Engineer: The target is peptidyl-tRNA hydrolase from Bacillales, possibly one domain of it, an enzyme that frees tRNA from stray peptidyl-tRNA. The binder is a nanobody, and both chains are numbered sequentially.
Target sequence: MDIKQYLLVNKEVELSPGKLAVQTAHTAARFERAVAKGIYPPLFSTDSYEAWVSGEEKKIAVRASQKQMEKLEAEGWICVRDNGHTEVEAGTLTVVISPPLSPEELPGWLKRLQLYK
Starting nanobody: QVQLVESGGGLVQAGGSLRLSCAASGRTGGLIIYGWFRQAPGKEREIVGAIDLLEDTTYYADSVRGRVTISRDYAQNTVYLQMNSLKPEDTAVYYCAATPRSLPPGTLSPSDYQYWGQGTQVTVSS

Co-folded model of the target and the binder:
Amino acid sequence: MDIKQYLLVNKEVELSPGKLAVQTAHTAARFERAVAKGIYPPLFSTDSYEAWVSGEEKKIAVRASQKQMEKLEAEGWICVRDNGHTEVEAGTLTVVISPPLSPEELPGWLKRLQLYK
Amino acid sequence: QVQLVESGGGLVQAGGSLRLSCAASGRTGGLIIYGWFRQAPGKEREIVGAIDLLEDTTYYADSVRGRVTISRDYAQNTVYLQMNSLKPEDTAVYYCAATPRSLPPGTLSPSDYQYWGQGTQVTVSS
Repeated sequence: MDIKQYLLVNKEVELSPGKLAVQTAHTAARFERAVAKGIYPPLFSTDSYEAWVSGEEKKIAVRASQKQMEKLEAEGWICVRDNGHTEVEAGTLTVVISPPLSPEELPGWLKRLQLYK
Repeated sequence: QVQLVESGGGLVQAGGSLRLSCAASGRTGGLIIYGWFRQAPGKEREIVGAIDLLEDTTYYADSVRGRVTISRDYAQNTVYLQMNSLKPEDTAVYYCAATPRSLPPGTLSPSDYQYWGQGTQVTVSS
């Protein structure tokens, strides 16, 4: 079964490889803490999560726009903001993370996002 | 789909204490931040404090700092506002609110909260 967790990286923000690595790690850790506390973001499926954890815990990084990421945050997706990288008013969204998703659970808009390279 | 119900309001003498409860029901699993707000007659709704259930951090407005504590009961899915040393100026309708937003609770405005309770009246007599 090809279950993957998606990392949506803000394509409008310039992140060094080191910052990107830390931001994605932070976001994945926040996702796991949320699940451990019974905070289940949209599209979360216990069956998919348990199957994914029992396997390779595959992740895939994709590119997303600032507007799309703000919409996902408002809908309850787990995310991270970089407080020290950006403007003084609020930190910029850097990474949004999905729950692990089976092919049947994967929204078409998410499937169409470009891989982060 | 989410209901928030406040309780514990009432009449209390100045210098007294009161504990408000916010019971959450429905699809609450995506809610990260719970806030307490209050609105006195003729005034704008203002934040009292908030708790981030994911980071286990709290925020308190300066007007109540040192006199209030926000806590939670995971088993009962309830958030509490303990208010001590109450003053007549604390007289207001108190509201519980919740949001899936994952920002520091002190940076959120009322418009950032997606769900609101009906409110509970707190009256502090002199």
How does the starting design sit?

Analyst: Every structure and every effect on binding discussed here is the output of a prediction model, not of a laboratory test. In the modelled pose, two of the nanobody's loops do most of the work. CDR2 lies on a basic helix of the target: binder Leu54 rests on target Arg33 and Ala34, binder Glu55 forms salt bridges with target Arg30 and Arg33, and binder Asp56 pairs with target Lys37. The backbones of binder Leu53 and Leu54 also hydrogen-bond to Lys37. CDR3 covers a neighbouring patch, where binder Pro100 sits against target Gly76, binder Arg101 pairs with target Glu73 but lies close to target Arg81, and binder Leu103 lies against Arg81.

Engineer: Take p.Leu54Phe, in the middle of CDR2. What happens?

Analyst: It is predicted to be strongly deleterious, so the starting design stays the best design so far. Leucine fits over target Arg33 and Ala34, while the model finds no reliable placement for the phenylalanine. A likely reason is size: the aromatic ring is bulkier than the side chain it replaces.

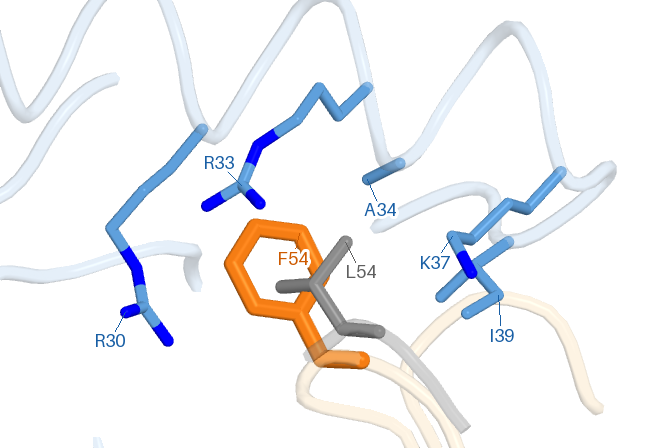
Close-up of p.Leu54Phe with target Arg30, Arg33, Ala34, Lys37 and Ile39; the old side chain is gray, the new one orange and the target's residues blue. Here and below, any dashes link polar atoms that lie close in one sampled model; the description keeps to bonds found in a majority of the models.

Engineer: And p.Arg101His, in CDR3?

Analyst: This variant scores below the best design so far, which is kept. The original arginine has a salt bridge with target Glu73 and an unfavourable like charge near target Arg81. Histidine is usually mostly neutral, so it should weaken both effects. The model gives no dependable pose to show which matters more, and the cause stays open.

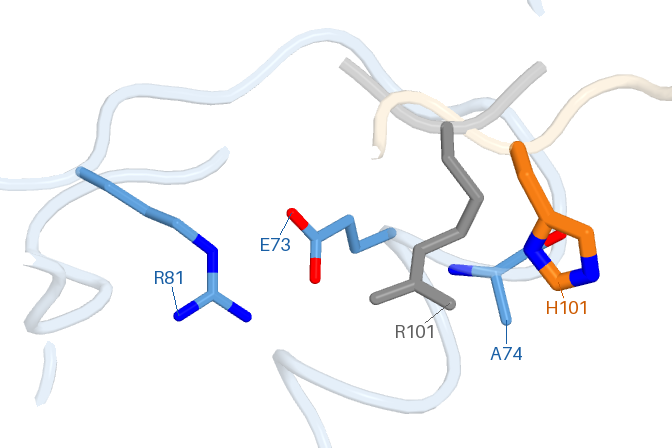
Close-up of p.Arg101His with target Glu73, Ala74 and Arg81.

Engineer: Next is a triple variant, p.Leu53Val/p.Arg101Ser/p.Thr107Glu, with one substitution in CDR2 and two in CDR3.

Analyst: It is predicted to be beneficial and becomes the best design so far, so all three substitutions carry forward. Val53 keeps the backbone hydrogen bond to target Lys37. Ser101 gives up the salt bridge with target Glu73, along with the like charge near Arg81, and now makes only slight contact with Glu73. Residue 107 has no lasting contact with the target before or after. Elsewhere, binder Tyr74, in the framework, settles against Lys37, Pro100 reaches target Ala74, and the backbone of Ser102 hydrogen-bonds to Glu73. Removing a charge that sat near Arg81 may help, but the three changes arrive together and none can be credited alone.

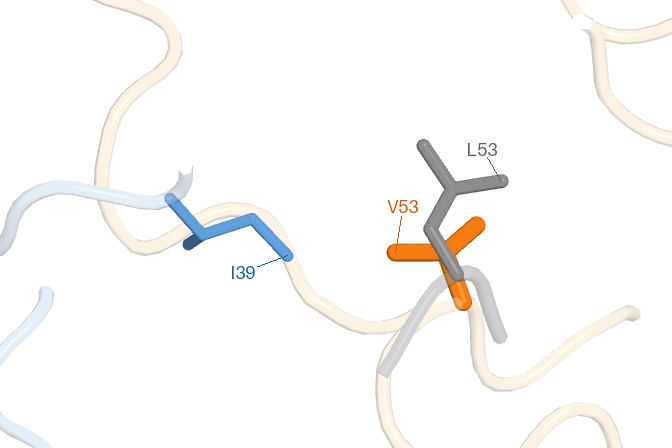
Close-up of p.Leu53Val with target Ile39.

Engineer: Now p.Leu54Val/p.Glu55Met/p.Asp56Gly, three neighbours in CDR2.

Analyst: The modelled interaction gets weaker, and the variant is dropped. Val54 still touches target Arg33 and Ala34 and keeps its backbone hydrogen bond to Lys37, but loses contact with Arg30. Met55 lies on Arg30 and Arg33 without the salt bridges that glutamate makes, and Gly56 has no side chain to pair with Lys37. Binder Asp52 picks up a salt bridge with Arg30, which does not make up the difference. The plainest inference is that this basic helix misses the two lost negative charges, though the separate shares are unknown.

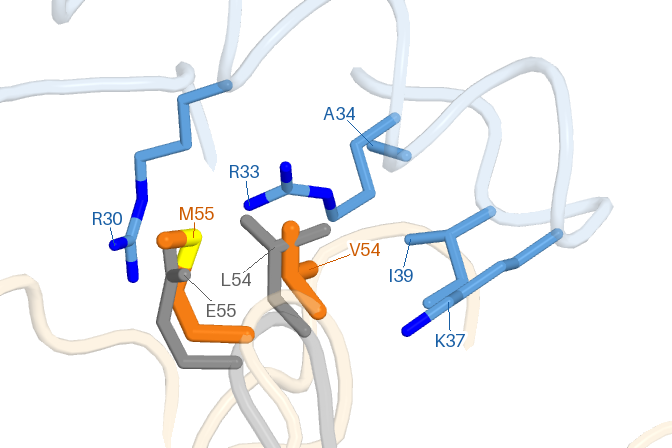
Close-up of p.Leu54Val and p.Glu55Met with target Arg30, Arg33, Ala34, Lys37 and Ile39.

Engineer: What does p.Ser101Arg do, putting arginine back at that CDR3 position?

Analyst: It is predicted to be deleterious, and Ser101 stays. Arginine regains its salt bridge with target Glu73, but also its like charge near target Arg81. Binder Ser102 loses its packing on Arg81, and the Gln114 side chain loses its hydrogen bond to the backbone of target Ala74. Repulsion from Arg81 may outweigh the pairing with Glu73. Because this is a single substitution, it shows that serine is preferred over arginine here, at least alongside Val53 and Glu107.

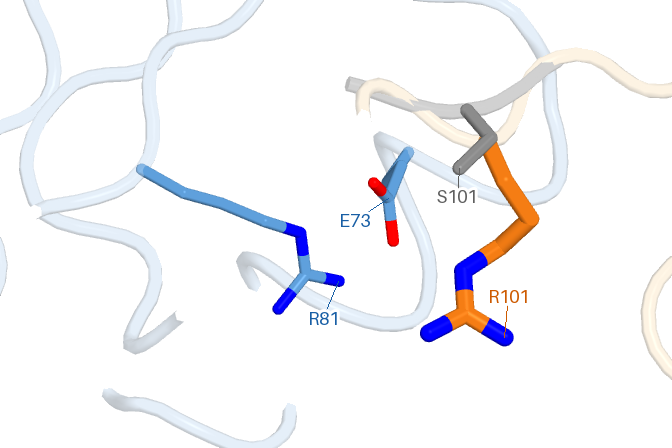
Close-up of p.Ser101Arg with target Glu73 and Arg81.

Engineer: Then p.Leu54Ile/p.Glu55Gly/p.Pro100Asp, which spans CDR2 and CDR3.

Analyst: This one scores far below the best design so far and is not kept. The model cannot place the complex with confidence, so there are no new contacts to read. What is at stake is clear from the parent: Leu54 on target Arg30, Arg33 and Ala34, the Glu55 salt bridges with both arginines, and Pro100 against target Ala74 and Gly76. Losing the charge at 55 probably hurts, but the variant cannot separate that from the other two changes.

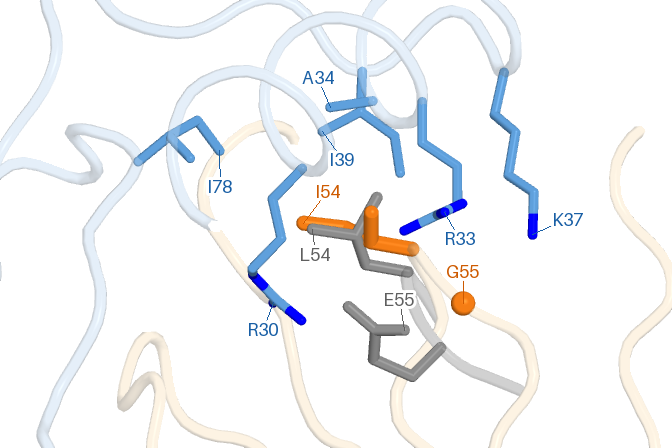
Close-up of p.Leu54Ile and p.Glu55Gly with target Arg30, Arg33, Ala34, Lys37, Ile39 and Ile78.

Engineer: How about p.Leu103Arg, in CDR3 beside target Arg81?

Analyst: The modelled interaction gets stronger, and Arg103 joins the best design so far. That is surprising on charge alone, since it places one arginine next to another. Both the old leucine and the new arginine lie against Arg81, and Ser102 even loses its own packing there. The listed contacts do not explain the gain.

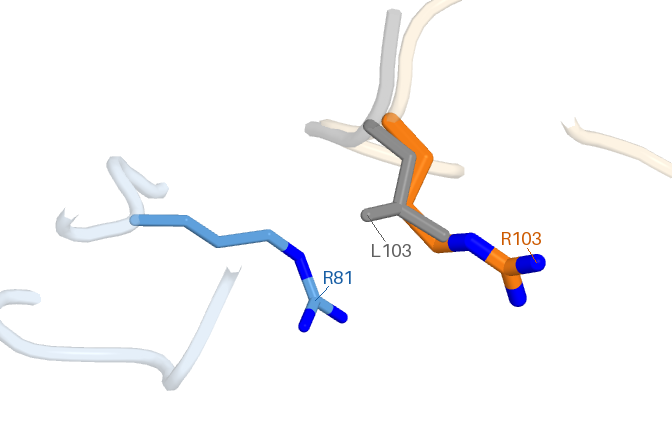
Close-up of p.Leu103Arg with target Arg81.

Engineer: Consider p.Glu55Asp/p.Ser101Pro/p.Ser102Trp.

Analyst: It is predicted to be strongly deleterious, and the parent stands. In that parent, Ser102 is well used: its backbone hydrogen-bonds to target Glu73, it makes further hydrogen bonds with Glu73 and Arg81, and it packs on target Cys79. Tryptophan is far larger and cannot reproduce the small hydroxyl group, which may be part of the problem. Aspartate keeps the charge at 55 on a shorter side chain. With no trustworthy pose, the blame cannot be divided.

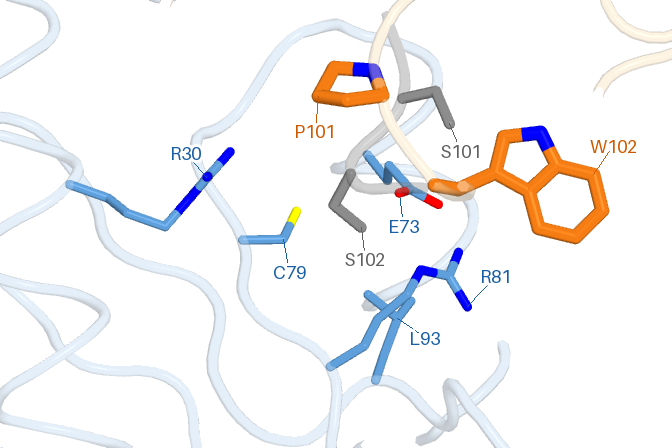
Close-up of p.Ser102Trp and p.Ser101Pro, with the variant laid onto the earlier design's pose, and target Arg30, Glu73, Cys79, Arg81 and Leu93.

Engineer: Moving to CDR1, what does p.Gly30Leu do?

Analyst: The variant scores below its parent, so Gly30 remains. The glycine only grazes target Tyr40 and Gly76. Leucine gains packing on target Pro41 and Pro42, and binder Gly29 forms a backbone-to-backbone hydrogen bond with Tyr40. More contact does not bring a better prediction here; perhaps a side chain of this size crowds the spot.

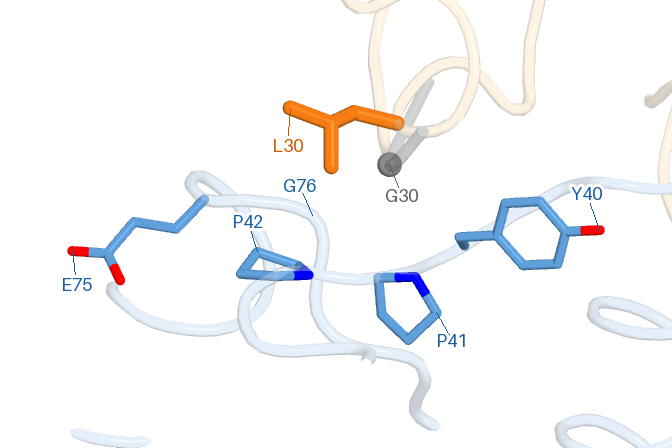
Close-up of p.Gly30Leu with target Tyr40, Pro41, Pro42, Glu75 and Gly76.

Engineer: Back in CDR3, p.Ser101Pro/p.Ser102Gly/p.Gln114Leu.

Analyst: A large loss is predicted, and none of the three is kept. Glycine at 102 has no hydroxyl to offer target Glu73 and Arg81, and leucine at 114 cannot make the side-chain hydrogen bond that glutamine gives to the backbone of target Ala74. Lost polar contacts are therefore a reasonable suspicion, but the model does not commit to a pose, and the proline at 101 may matter as well.

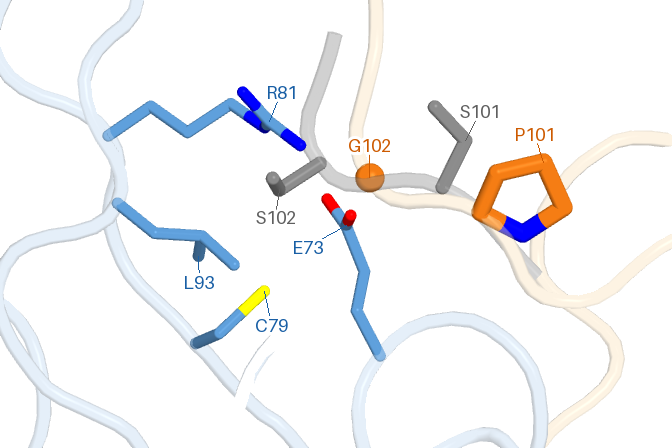
Close-up of p.Ser102Gly and p.Ser101Pro with target Glu73, Cys79, Arg81 and Leu93.

Engineer: And p.Pro100Leu alone?

Analyst: It is predicted to be strongly deleterious, so Pro100 stays. The proline rests on target Ala74. Leucine is nonpolar too, so a loss of greasy character cannot be the reason. The model offers no firm placement for it, and the contacts leave the cause unexplained.

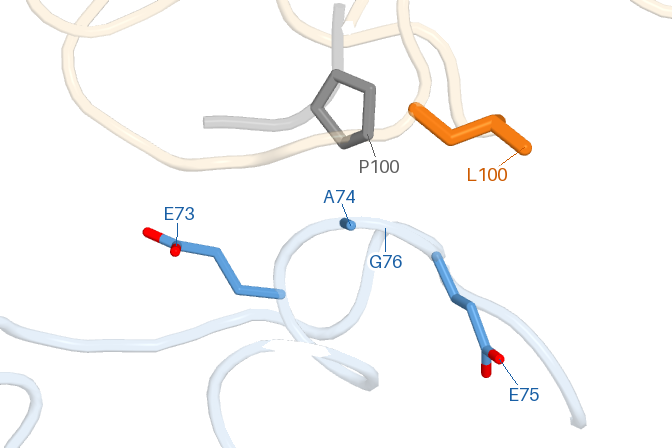
Close-up of p.Pro100Leu with target Glu73, Ala74, Glu75 and Gly76.

Engineer: What about p.Glu55Asp/p.Pro100Leu/p.Ser102Gly?

Analyst: Again the variant falls far below the best design so far, which is unchanged, and again no clear pose emerges. Since p.Pro100Leu is predicted to do large damage by itself, this result says little about aspartate at 55 or glycine at 102.

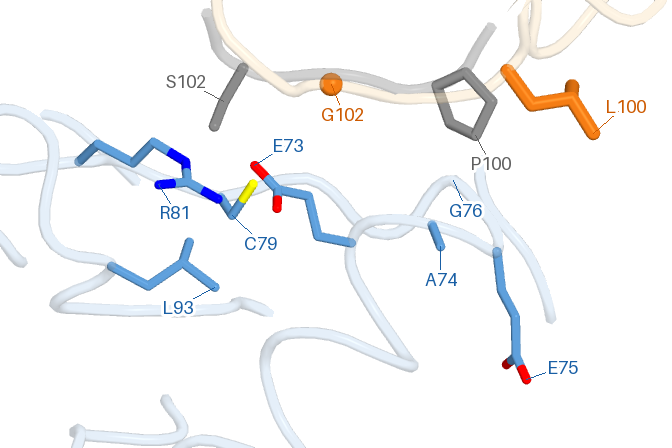
Close-up of p.Ser102Gly and p.Pro100Leu with target Glu73, Ala74, Glu75, Gly76, Cys79, Arg81 and Leu93.

Engineer: Now p.Val53Thr, in CDR2.

Analyst: The modelled interaction gets weaker, and Val53 is retained. Valine lightly touches target Lys37 and Ile39. Threonine is similar in size, and its backbone hydrogen-bonds to Lys37, yet the variant still loses ground. Its added polarity beside the nonpolar Ile39 is a possible reason.

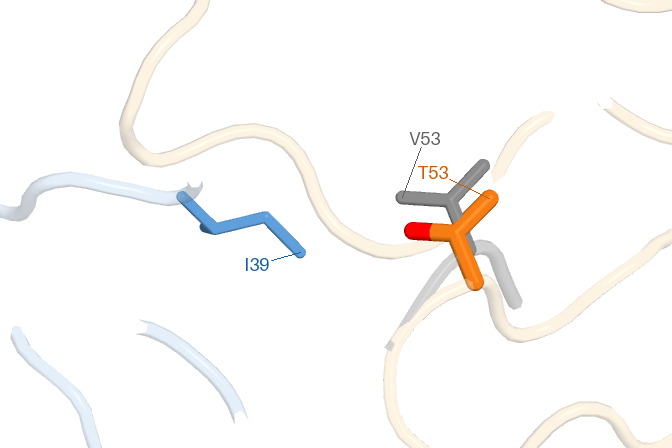
Close-up of p.Val53Thr with target Ile39.

Engineer: In CDR1, p.Gly29Phe?

Analyst: It is predicted to be highly beneficial and becomes the best design so far. Gly29 merely skims target Ile39, Tyr40 and Pro41, whereas phenylalanine packs on Pro41 and Pro42. A broad aromatic face suits nonpolar prolines, which probably accounts for much of the gain. Alongside it, binder Gly30 forms a backbone-to-backbone hydrogen bond with Tyr40, and Ser102 packs on target Arg81 again.

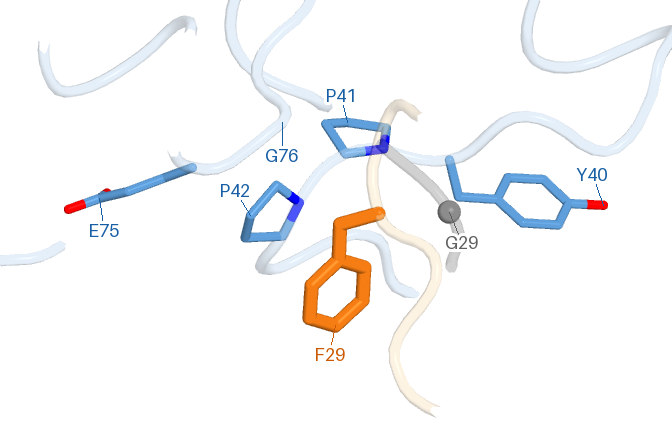
Close-up of p.Gly29Phe with target Tyr40, Pro41, Pro42, Glu75 and Gly76.

Engineer: Next, p.Ile32Tyr, also in CDR1.

Analyst: This substitution scores far below the best design so far, and Ile32 is kept. The isoleucine makes only light contact with target Arg30, Ile39 and Ile78. Tyrosine is larger and carries a polar hydroxyl, which may not suit this spot between two isoleucines, but no reliable pose is available to confirm it.

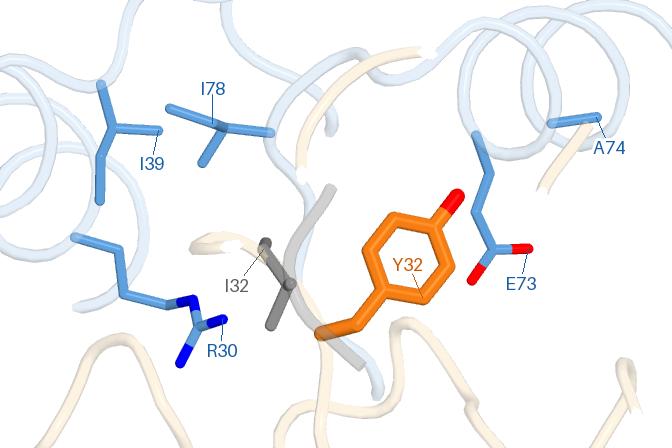
Close-up of p.Ile32Tyr with target Arg30, Ile39, Glu73, Ala74 and Ile78.

Engineer: What does p.Gly30Gln do now that Phe29 is next to it?

Analyst: It is predicted to be strongly deleterious, and Gly30 stays. Glutamine packs on target Gly76, while the backbone hydrogen bond with target Tyr40 passes from residue 30 to Phe29. Phe29 now packs on Tyr40 instead of Pro41 and Pro42. The bulk of the new side chain may push Phe29 off the prolines.

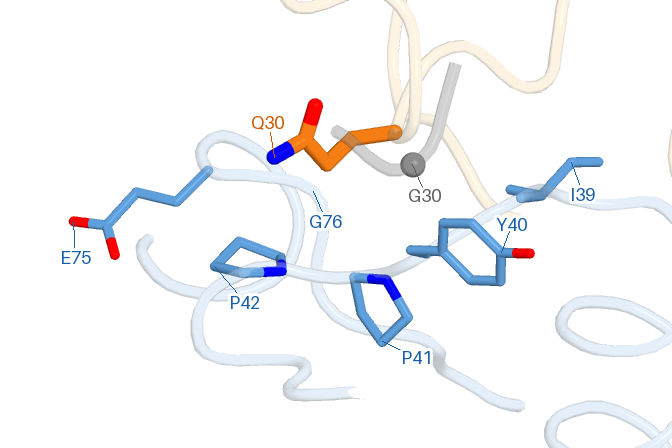
Close-up of p.Gly30Gln with target Ile39, Tyr40, Pro41, Pro42, Glu75 and Gly76.

Engineer: And p.Leu31Tyr, one position along?

Analyst: A large drop is predicted, and the variant is rejected. Leu31 slightly touches target Ile39; Tyr31 slightly touches target Ala74 instead, and the backbone of Val53 gains a hydrogen bond to Lys37. Nothing in these contacts accounts for so large a loss.

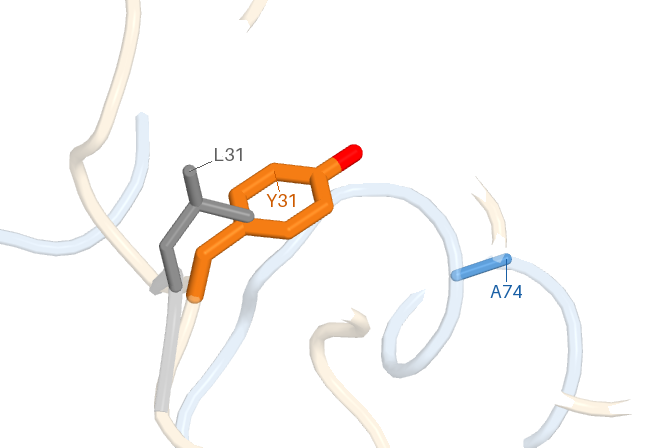
Close-up of p.Leu31Tyr with target Ala74.

Engineer: Which design comes out on top, then?

Analyst: The one that gained Phe29. It differs from the start by p.Gly29Phe/p.Leu53Val/p.Arg101Ser/p.Leu103Arg/p.Thr107Glu, scores far above it, and has a confidently predicted interface.
Best design: QVQLVESGGGLVQAGGSLRLSCAASGRTFGLIIYGWFRQAPGKEREIVGAIDVLEDTTYYADSVRGRVTISRDYAQNTVYLQMNSLKPEDTAVYYCAATPSSRPPGELSPSDYQYWGQGTQVTVSS

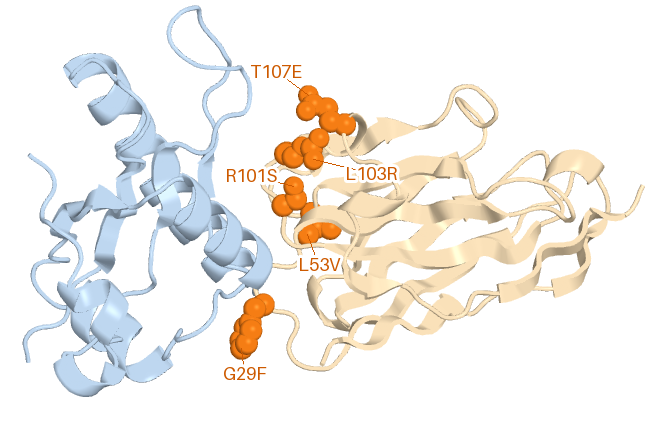
The whole final complex, with the target pale blue, the binder pale orange, and the side chains that differ from the start shown as orange spheres.

Engineer: What does this target want from a binder?

Analyst: The predictions favor three things. First, the basic helix with target Arg30, Arg33 and Lys37 calls for acidic side chains, supplied by binder Glu55 and Asp56, around a leucine at 54. Phenylalanine at 54 is strongly disfavoured. Valine, isoleucine and the loss of the acids were only seen in combinations, so their separate costs are uncertain. At 53, valine is favored over threonine.

Second, the target's Pro41 and Pro42 welcome an aromatic side chain from position 29. Its neighbour should stay glycine, since both leucine and glutamine at 30 score worse. Ile32 and Leu31 are also best left alone, as tyrosine at either is predicted to be costly.

Third, the patch around target Glu73, Ala74 and Arg81 favors a close, partly polar fit. Keep Pro100, because leucine there is strongly disfavoured. Small, polar Ser102 and the side chain of Gln114 make useful-looking hydrogen bonds, though both were changed only alongside other residues. Serine is favored over arginine at 101, yet arginine is favored over leucine at 103, so charge near Arg81 has to be judged position by position. The effect of Glu107 is unresolved.

The wider lesson is that added contact is no guarantee: Leu30 touches more of the target than glycine and still scores worse.